Student: The target is a type II toxin-antitoxin system RelE family toxin from Corynebacterium.

Target sequence: MKFTKQATKELRKIRQGNPDIFRKIRESIKDLAENPFPNGYKKLKGEDDAYRIRVGSYRVLYTVKDAELLIEVFRVGPRGDVYKHITQ

Starting nanobody: QVQLQESGGGLVQAGGSLRLSCAASGRTFSIYTMGWFRQAPGKEREFVTAISRSGRGTNYADSVKGRFTISRDNAKNTAYLQMNSLKPEDTAVYYCAGYKGFVRPEASAYAYWGQGTQVTVSS

Folding the sequences together gives this model.
């Protein structure tokens, strides 16, 4: 499990502002290591093998690299915010 | 370099149960995600279920949820498929498959395949 610098910053901000939702987000991210395709996941458009899950009003955006057994979380934030920086 | 061998198939009446086993030999079993797929005559191979390397993550096809349970015993290098409340539409050749990766429903992700075991459910 790996986090980008942006995702790390976003997680710290959520922890400060809403510890209860932060805990739920952490548990959902932890579960991705066992199953990166839980109920309610969605594949994002593009070729990067990128996905998102929902935790309340928040989204967790991540990539899955099977050969490296690596999940990288690259965005965590409210629905409207996380898609602003995603381009094809 | 891992060889997979299914067992436990057979003929069973509707409503009955079977337990399939997938024994692995060769490389270390614990590094592989394991899946079960099935193929009925005249149909494409379909995903049944898969289990993560640790055994803590699972996925099930909607058609088998609540009736089938996947498990694994890494010490015995074996994955299992417990099949309860069997229906005639479960009749198929069942294949176990493995690969080094995360749980996925796509057959194309799986690198290693067993030869299959026939499951026949009579009415």
């Amino acid at each position: 499990m790996k986090f980008t610098k942006q995702a790390t910053k976003e997680l710290r901000k959520i922890r400060q502002g809403n510890p209860d939702i932060f805990r739920k987000i952490r548990e959902s991210i932890k579960d991705l290591a066992e199953n990166p395709f839980p109920n309610g996941y969605k594949k994002l458009k593009g070729e990067d093998d990128a996905y998102r899950i929902r935790v309340g009003s928040y989204r967790v955006l991540y990539t899955v690299k099977d050969a490296e057994l690596l999940i990288e979380v690259f965005r965590v934030g409210p629905r409207g915010d996380v898609y602003k920086h995603i381009t094809q | 370099q891992v060889q997979l061998q299914e067992s436990g198939g057979g003929l069973v009446q509707a409503g009955g149960s079977l337990r399939l086993s997938c024994a692995a030999s060769g490389r270390t079993f614990s590094i592989y995600t394991m899946g079960w797929f099935r193929q009925a005559p005249g149909k494409e191979r379909e995903f049944v279920t898969a289990i993560s390397r640790s055994g803590r993550g699972t996925n099930y096809a909607d058609s088998v949820k609540g009736r089938f349970t996947i498990s694994r015993d890494n010490a015995k290098n074996t994955a299992y498929l417990q099949m309860n409340s069997l229906k005639p539409e479960d009749t198929a050749v069942y294949y176990c498959a493995g690969y080094k990766g995360f749980v996925r429903p796509e057959a194309s992700a799986y690198a290693y395949w067993g030869q299959g075991t026939q499951v026949t459910v009579s009415s």

Tutor: Every structure and binding outcome here is predicted from modeled complexes, not measured.

Student: Numbering each chain sequentially, the first candidate has S52→T and G57→Y in the nanobody's CDR2. S52 hydrogen-bonds to and rests against target E34, while G57 grazes target E34 and N35. What happens?

Tutor: Predicted affinity decreases, and the model cannot place the nanobody reliably. Threonine keeps the hydroxyl but adds a methyl, and tyrosine adds a whole ring, so either might crowd the loop. The starting design remains our template, the best so far.

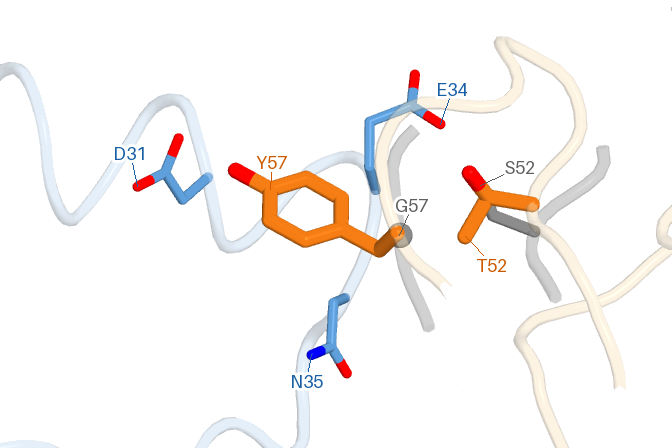
Nanobody mutations S52→T and G57→Y near target D31, E34 and N35, with old side chains gray, new ones orange and target residues blue. The close-ups each come from a single predicted structure, whose polar contacts are dashed; the text goes by what most predictions agree on, which may be fewer bonds.

Student: What about G57→L with F102→L? In CDR3, F102 nestles among target A33, P36, V64, D66, L69, L70 and I71, and its backbone hydrogen-bonds to D66.

Tutor: This ranks lower, with no dependable binding geometry. Leucine may fill that largely hydrophobic patch less well than a broad ring, though the mutation at 57 could also be responsible.

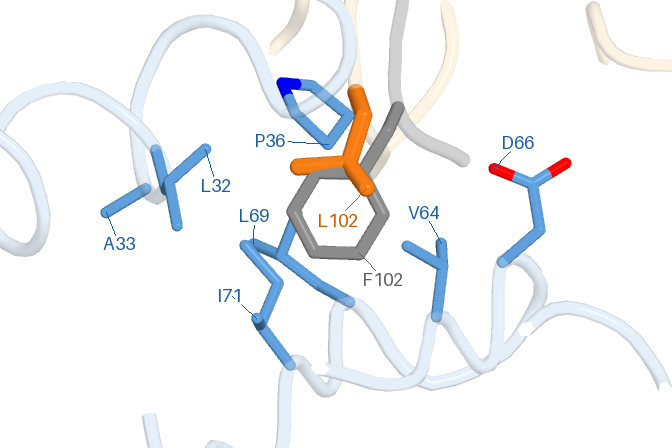
F102→L with target L32, A33, P36, V64, D66, L69 and I71.

Student: And G57→P alone, at that light contact with target E34 and N35?

Tutor: Predicted binding is reduced, and the placement is again uncertain. Here the mutation is isolated. Proline restricts the backbone and adds bulk, so the loop probably needs glycine's flexibility, its small size, or both.

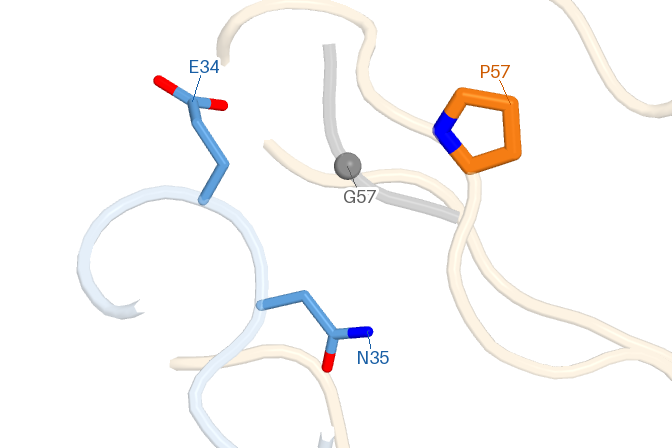
G57→P, laid onto the template's pose, beside target E34 and N35.

Student: Suppose G57→K comes with G101→R. G101, in CDR3, only brushes target D66 and L69.

Tutor: The candidate comes out behind in the prediction, without a trustworthy pose. Positive charges might seem suited to the target's acidic E34 and D66, but replacing glycines with long side chains may distort the loops.

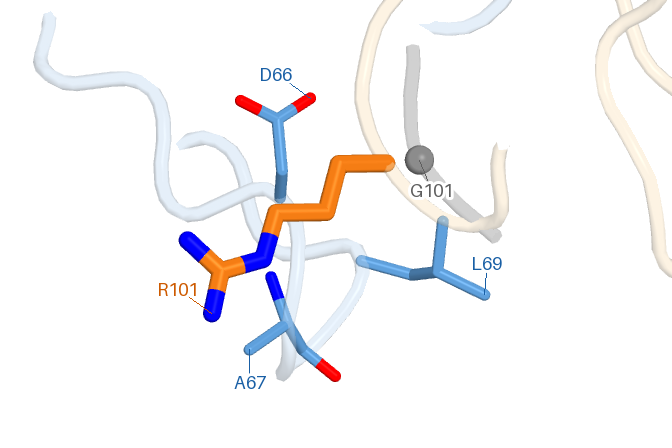
G101→R, laid onto the template's pose, near target D66, A67 and L69.

Student: How about T58→V and F102→Q? T58, in CDR2, lightly touches target N35, and F102 occupies the hydrophobic patch.

Tutor: Predicted affinity decreases, and no convincing arrangement emerges. A polar amide is probably a poor substitute for a ring among valine, leucine and isoleucine side chains, although T58's lost hydroxyl may matter too.

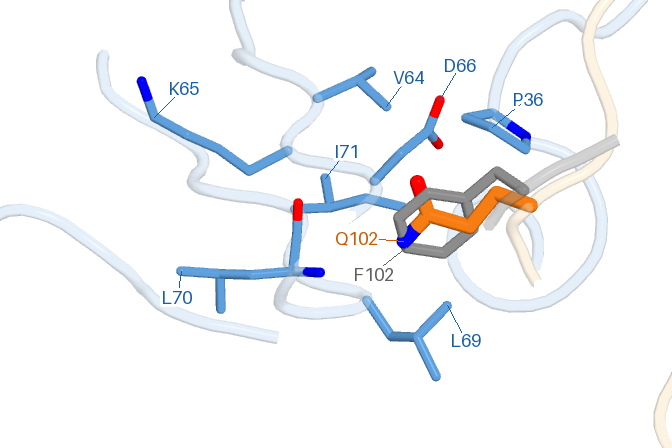
F102→Q with target P36, V64, K65, D66, L69, L70 and I71.

Student: CDR2's S52 and S54 both hydrogen-bond to target E34. What do S52→R and S54→E do?

Tutor: The candidate ranks lower, and its position on the target is unresolved. Glutamate at 54 would put a negative charge beside E34, and arginine may be too long for the space at 52. The template is still the starting design.

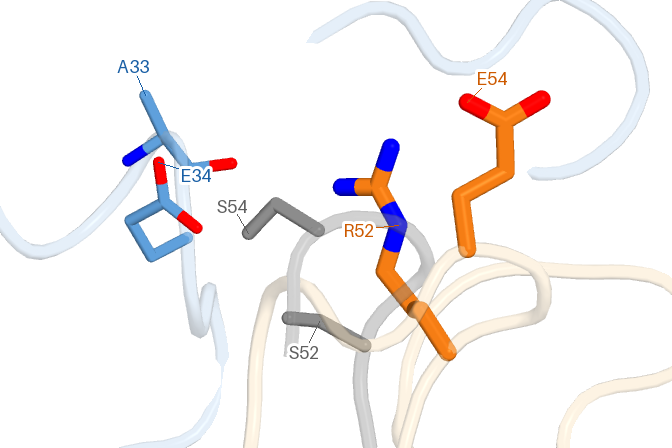
S52→R and S54→E near target A33 and E34.

Student: In CDR1, neither F29 nor Y32 has a steady target contact. What comes of F29→S with Y32→H?

Tutor: Predicted binding is improved, and both mutations enter the template. H32 lies against target L69, while S29 stays out of contact. Elsewhere, nanobody K100 gains contact with target A67, Y99 loses its hydrogen bond to target D66, and R104 no longer presses against D66. The smaller ring may fit better at the patch's edge, but neither mutation is isolated.

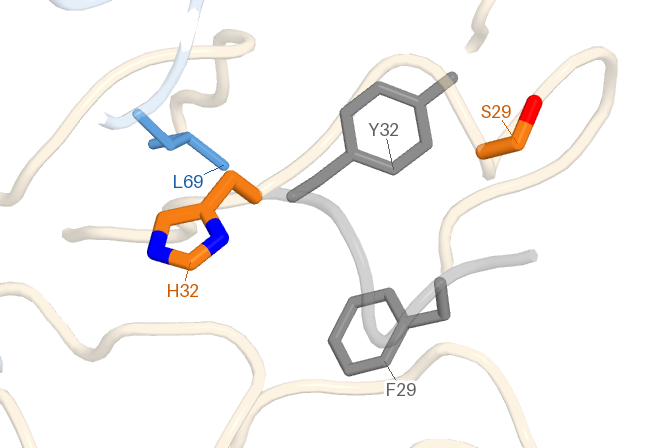
Y32→H and F29→S, with target L69.

Student: Next are V103→I and A109→R in CDR3. V103 skims target N35 and F37, and A109 has no lasting contact.

Tutor: Predicted affinity increases, so both are carried forward. R109 forms a salt bridge with target D66, and Y99 regains its hydrogen bond there. I103 lightly touches target E34, N35, P36 and F37. The new charge pair is an attractive explanation, though isoleucine's extra reach may contribute.

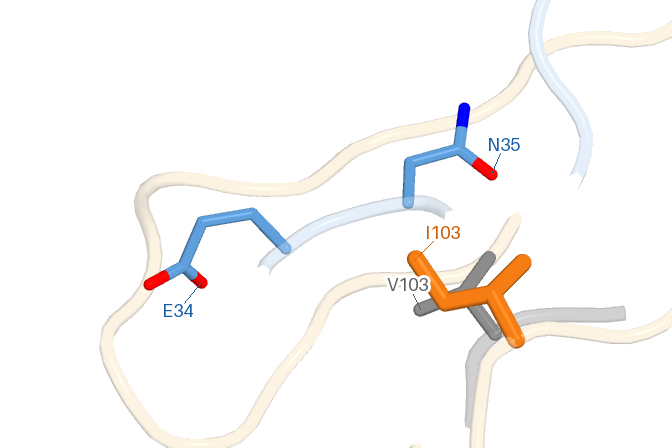
V103→I beside target E34 and N35.

Student: On that template, what about S54→R with G57→Y? S54 hydrogen-bonds to target E34, and G57 still grazes E34 and N35.

Tutor: It comes out behind in the prediction. Y57 leans on target N35 and R104 again presses against D66, but R54 finds no steady partner. S52 loses its hydrogen bond to E34, R56 its close fit against E34, and T58 the backbone hydrogen bond to N35 that it has in this template. The larger residues seem to gain one contact by displacing the loop.

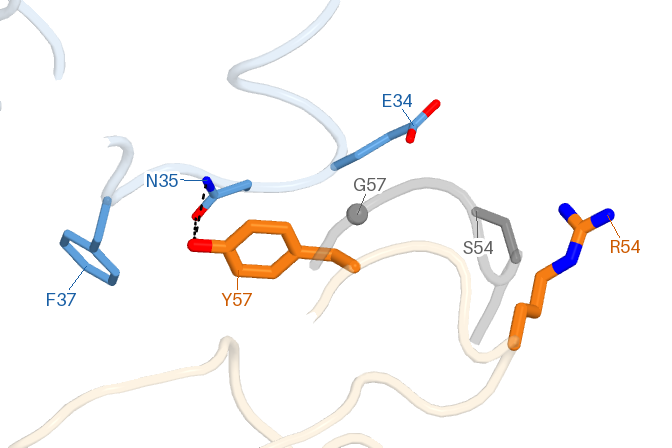
G57→Y and S54→R near target E34, N35 and F37.

Student: And S52→F with T58→D, where S52 hydrogen-bonds to target E34 and T58's backbone to target N35?

Tutor: Predicted binding is reduced. F52 lies against target E34 and L69 but cannot supply the hydroxyl's hydrogen bond, and D58 only brushes N35. Y99's bond to D66 and F102's contact with L70 also disappear. Added hydrophobic surface apparently does not repay these losses.

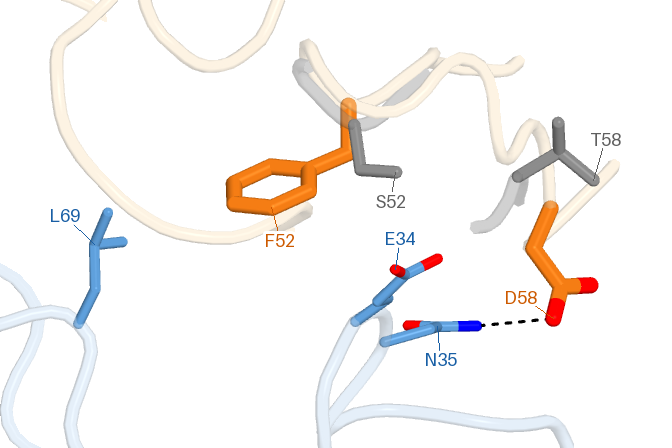
S52→F and T58→D with target E34, N35 and L69.

Student: CDR3's Y99 hydrogen-bonds to target D66 in the template. What does Y99→T do by itself?

Tutor: The candidate ranks higher and becomes the template. T99 has no steady target contact, so the contacts do not explain the gain. The tyrosine's bond is evidently dispensable, perhaps because R104 and R109 already engage D66.

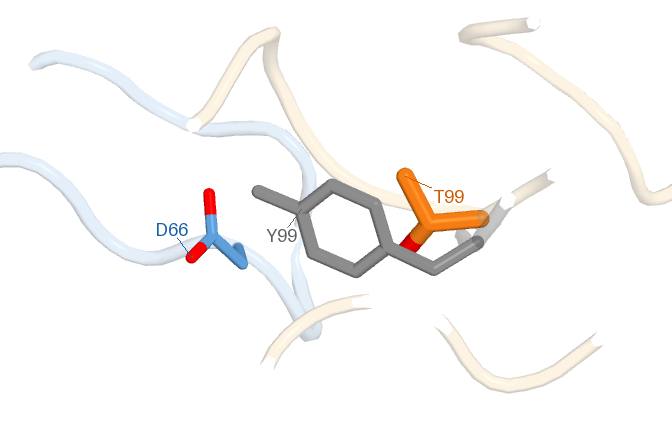
Y99→T with target D66.

Student: What about P105→Q and A107→E, at CDR3 positions with no steady hold on the target?

Tutor: This comes out ahead in the prediction, and both join the template. Neither new residue makes a lasting target contact. An effect on loop shape is possible, but the interface offers no explanation.

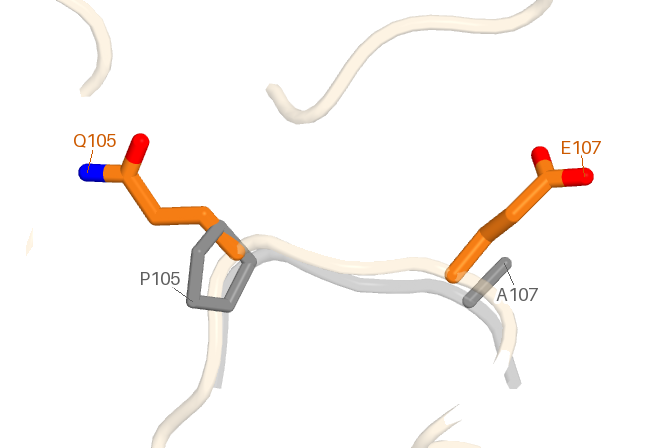
P105→Q and A107→E, with no target residue close enough to be drawn.

Student: Now take F102→L with I103→R. F102 still fills the hydrophobic patch, and I103 skims target E34 through F37.

Tutor: Predicted affinity decreases sharply, and the model finds no reliable placement. Every candidate replacing F102 has fallen behind, which suggests the ring is an anchor. Each carries another mutation, however, and here a charged neighbor may add to the damage.

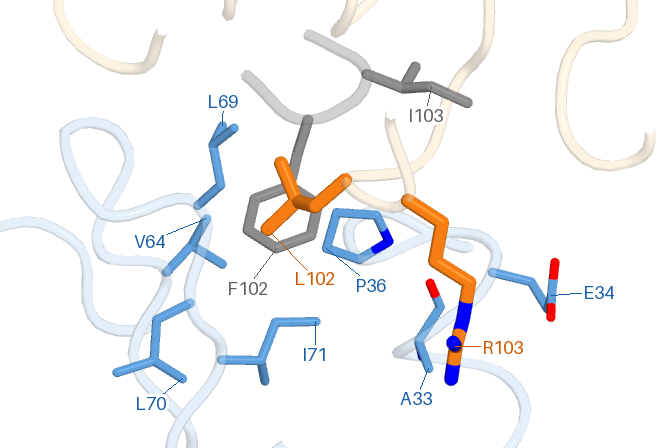
F102→L and I103→R with target A33, E34, P36, V64, L69, L70 and I71.

Student: How does G57→L fare with N59→R? G57 grazes target E34 and N35, and N59, also in CDR2, grazes N35 and F37.

Tutor: It ranks lower. L57 rests on N35 and R59 just reaches F37, while S52's hydrogen bond and R56's close fit to E34 are lost. The same losses accompany tyrosine at 57, suggesting that bulk there pushes the loop off E34.

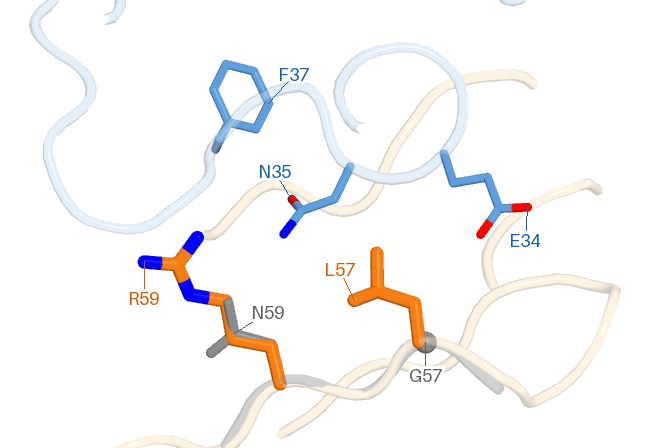
N59→R and G57→L near target E34, N35 and F37, with the template laid onto the new pose.

Student: Consider S52→G and R56→K in CDR2. S52 hydrogen-bonds to target E34, and R56 lies along E34 and forms a salt bridge with it.

Tutor: Predicted binding is reduced. G52 has no steady contact, and K56 stays against E34 without the salt bridge. Lysine keeps the charge, but arginine's longer reach and broad guanidinium group probably meet this carboxylate better. The missing hydroxyl may cost something as well.

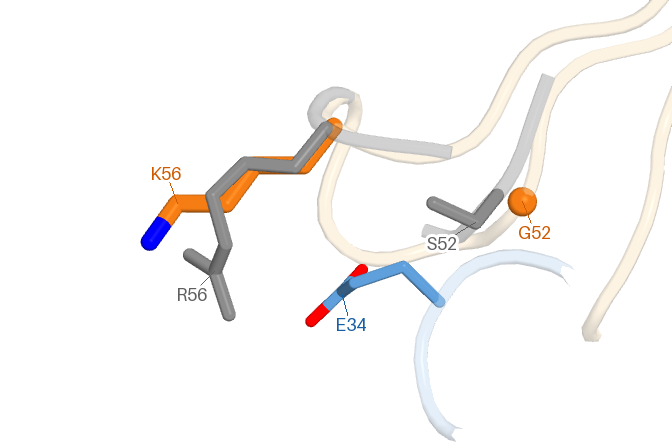
R56→K and S52→G beside target E34.

Student: What if R56→K is paired with K100→I? In this template, CDR3's K100 lightly touches target D66 and L69.

Tutor: The candidate comes out far behind in the prediction. K56 again touches E34 without a salt bridge, and I100 only brushes L69. Removing a positive charge near D66 may compound the loss at E34, though the effects cannot be separated.

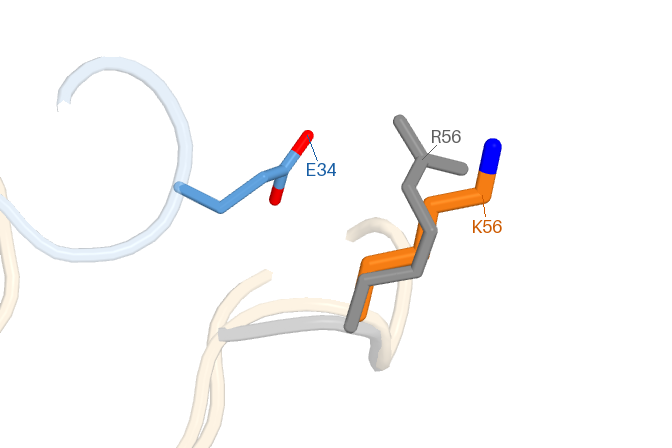
R56→K beside target E34.

Student: And R56→G with G57→D, changing both the salt-bridging arginine and the glycine beside target E34 and N35?

Tutor: Predicted affinity decreases greatly, with no credible pose. The pair removes a positive partner for E34 and puts a negative charge nearby, plausibly turning attraction into repulsion. The template stays as it is.

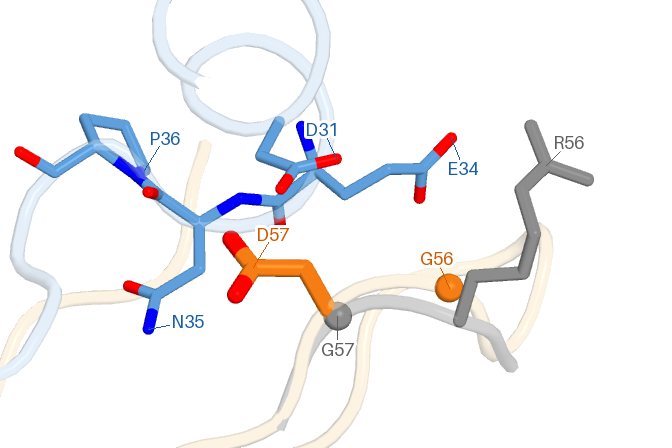
G57→D and R56→G, laid onto the template's pose, near target D31, E34, N35 and P36.

Student: Which design stands highest overall?

Tutor: The template carrying F29→S, Y32→H, Y99→T, V103→I, P105→Q, A107→E and A109→R. It ranks far higher than the start in the prediction, with moderate confidence in its modeled interface.

Final sequence: QVQLQESGGGLVQAGGSLRLSCAASGRTSSIHTMGWFRQAPGKEREFVTAISRSGRGTNYADSVKGRFTISRDNAKNTAYLQMNSLKPEDTAVYYCAGTKGFIRQEESRYAYWGQGTQVTVSS

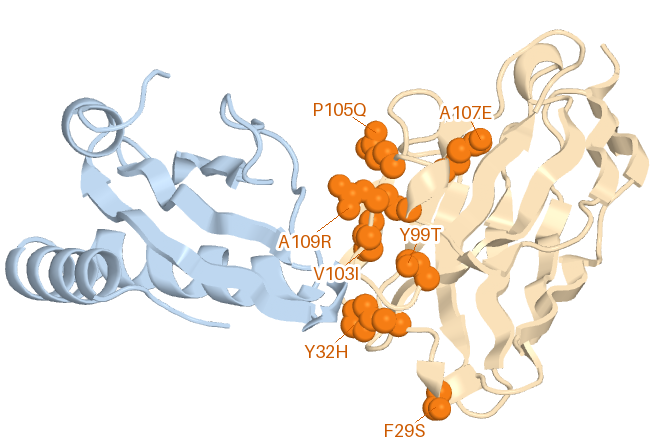
The whole final complex, with the target pale blue, the nanobody pale orange and side chains that differ from the start as orange spheres.

Student: So what does this target want from a binder?

Tutor: The predictions favor a hydrophobic anchor between two acidic sites. Nanobody F102 supplies an aromatic ring to the patch around target A33, P36 and the strand residues V64, L69, L70 and I71, with H32 alongside L69.

At target E34, on a helix, they favor small hydroxyl side chains at nanobody positions 52 and 54 and arginine at 56. Glycine at 57 appears to let that loop sit close, with T58's backbone bonding to target N35.

Around target D66, they favor positive charge. Nanobody R109 forms a salt bridge with D66, while R104 bridges D66 and D49, hydrogen-bonds to Y51 and rests on F37. Position 99 does better with threonine than tyrosine, despite giving up a hydrogen bond.

The predictions argue against replacing G57, enlarging the serines, putting acidic residues near E34, or exchanging R56 for lysine and F102 for leucine or glutamine. Most of those lessons come from paired mutations, so the pattern is firmer than the verdict on any single residue.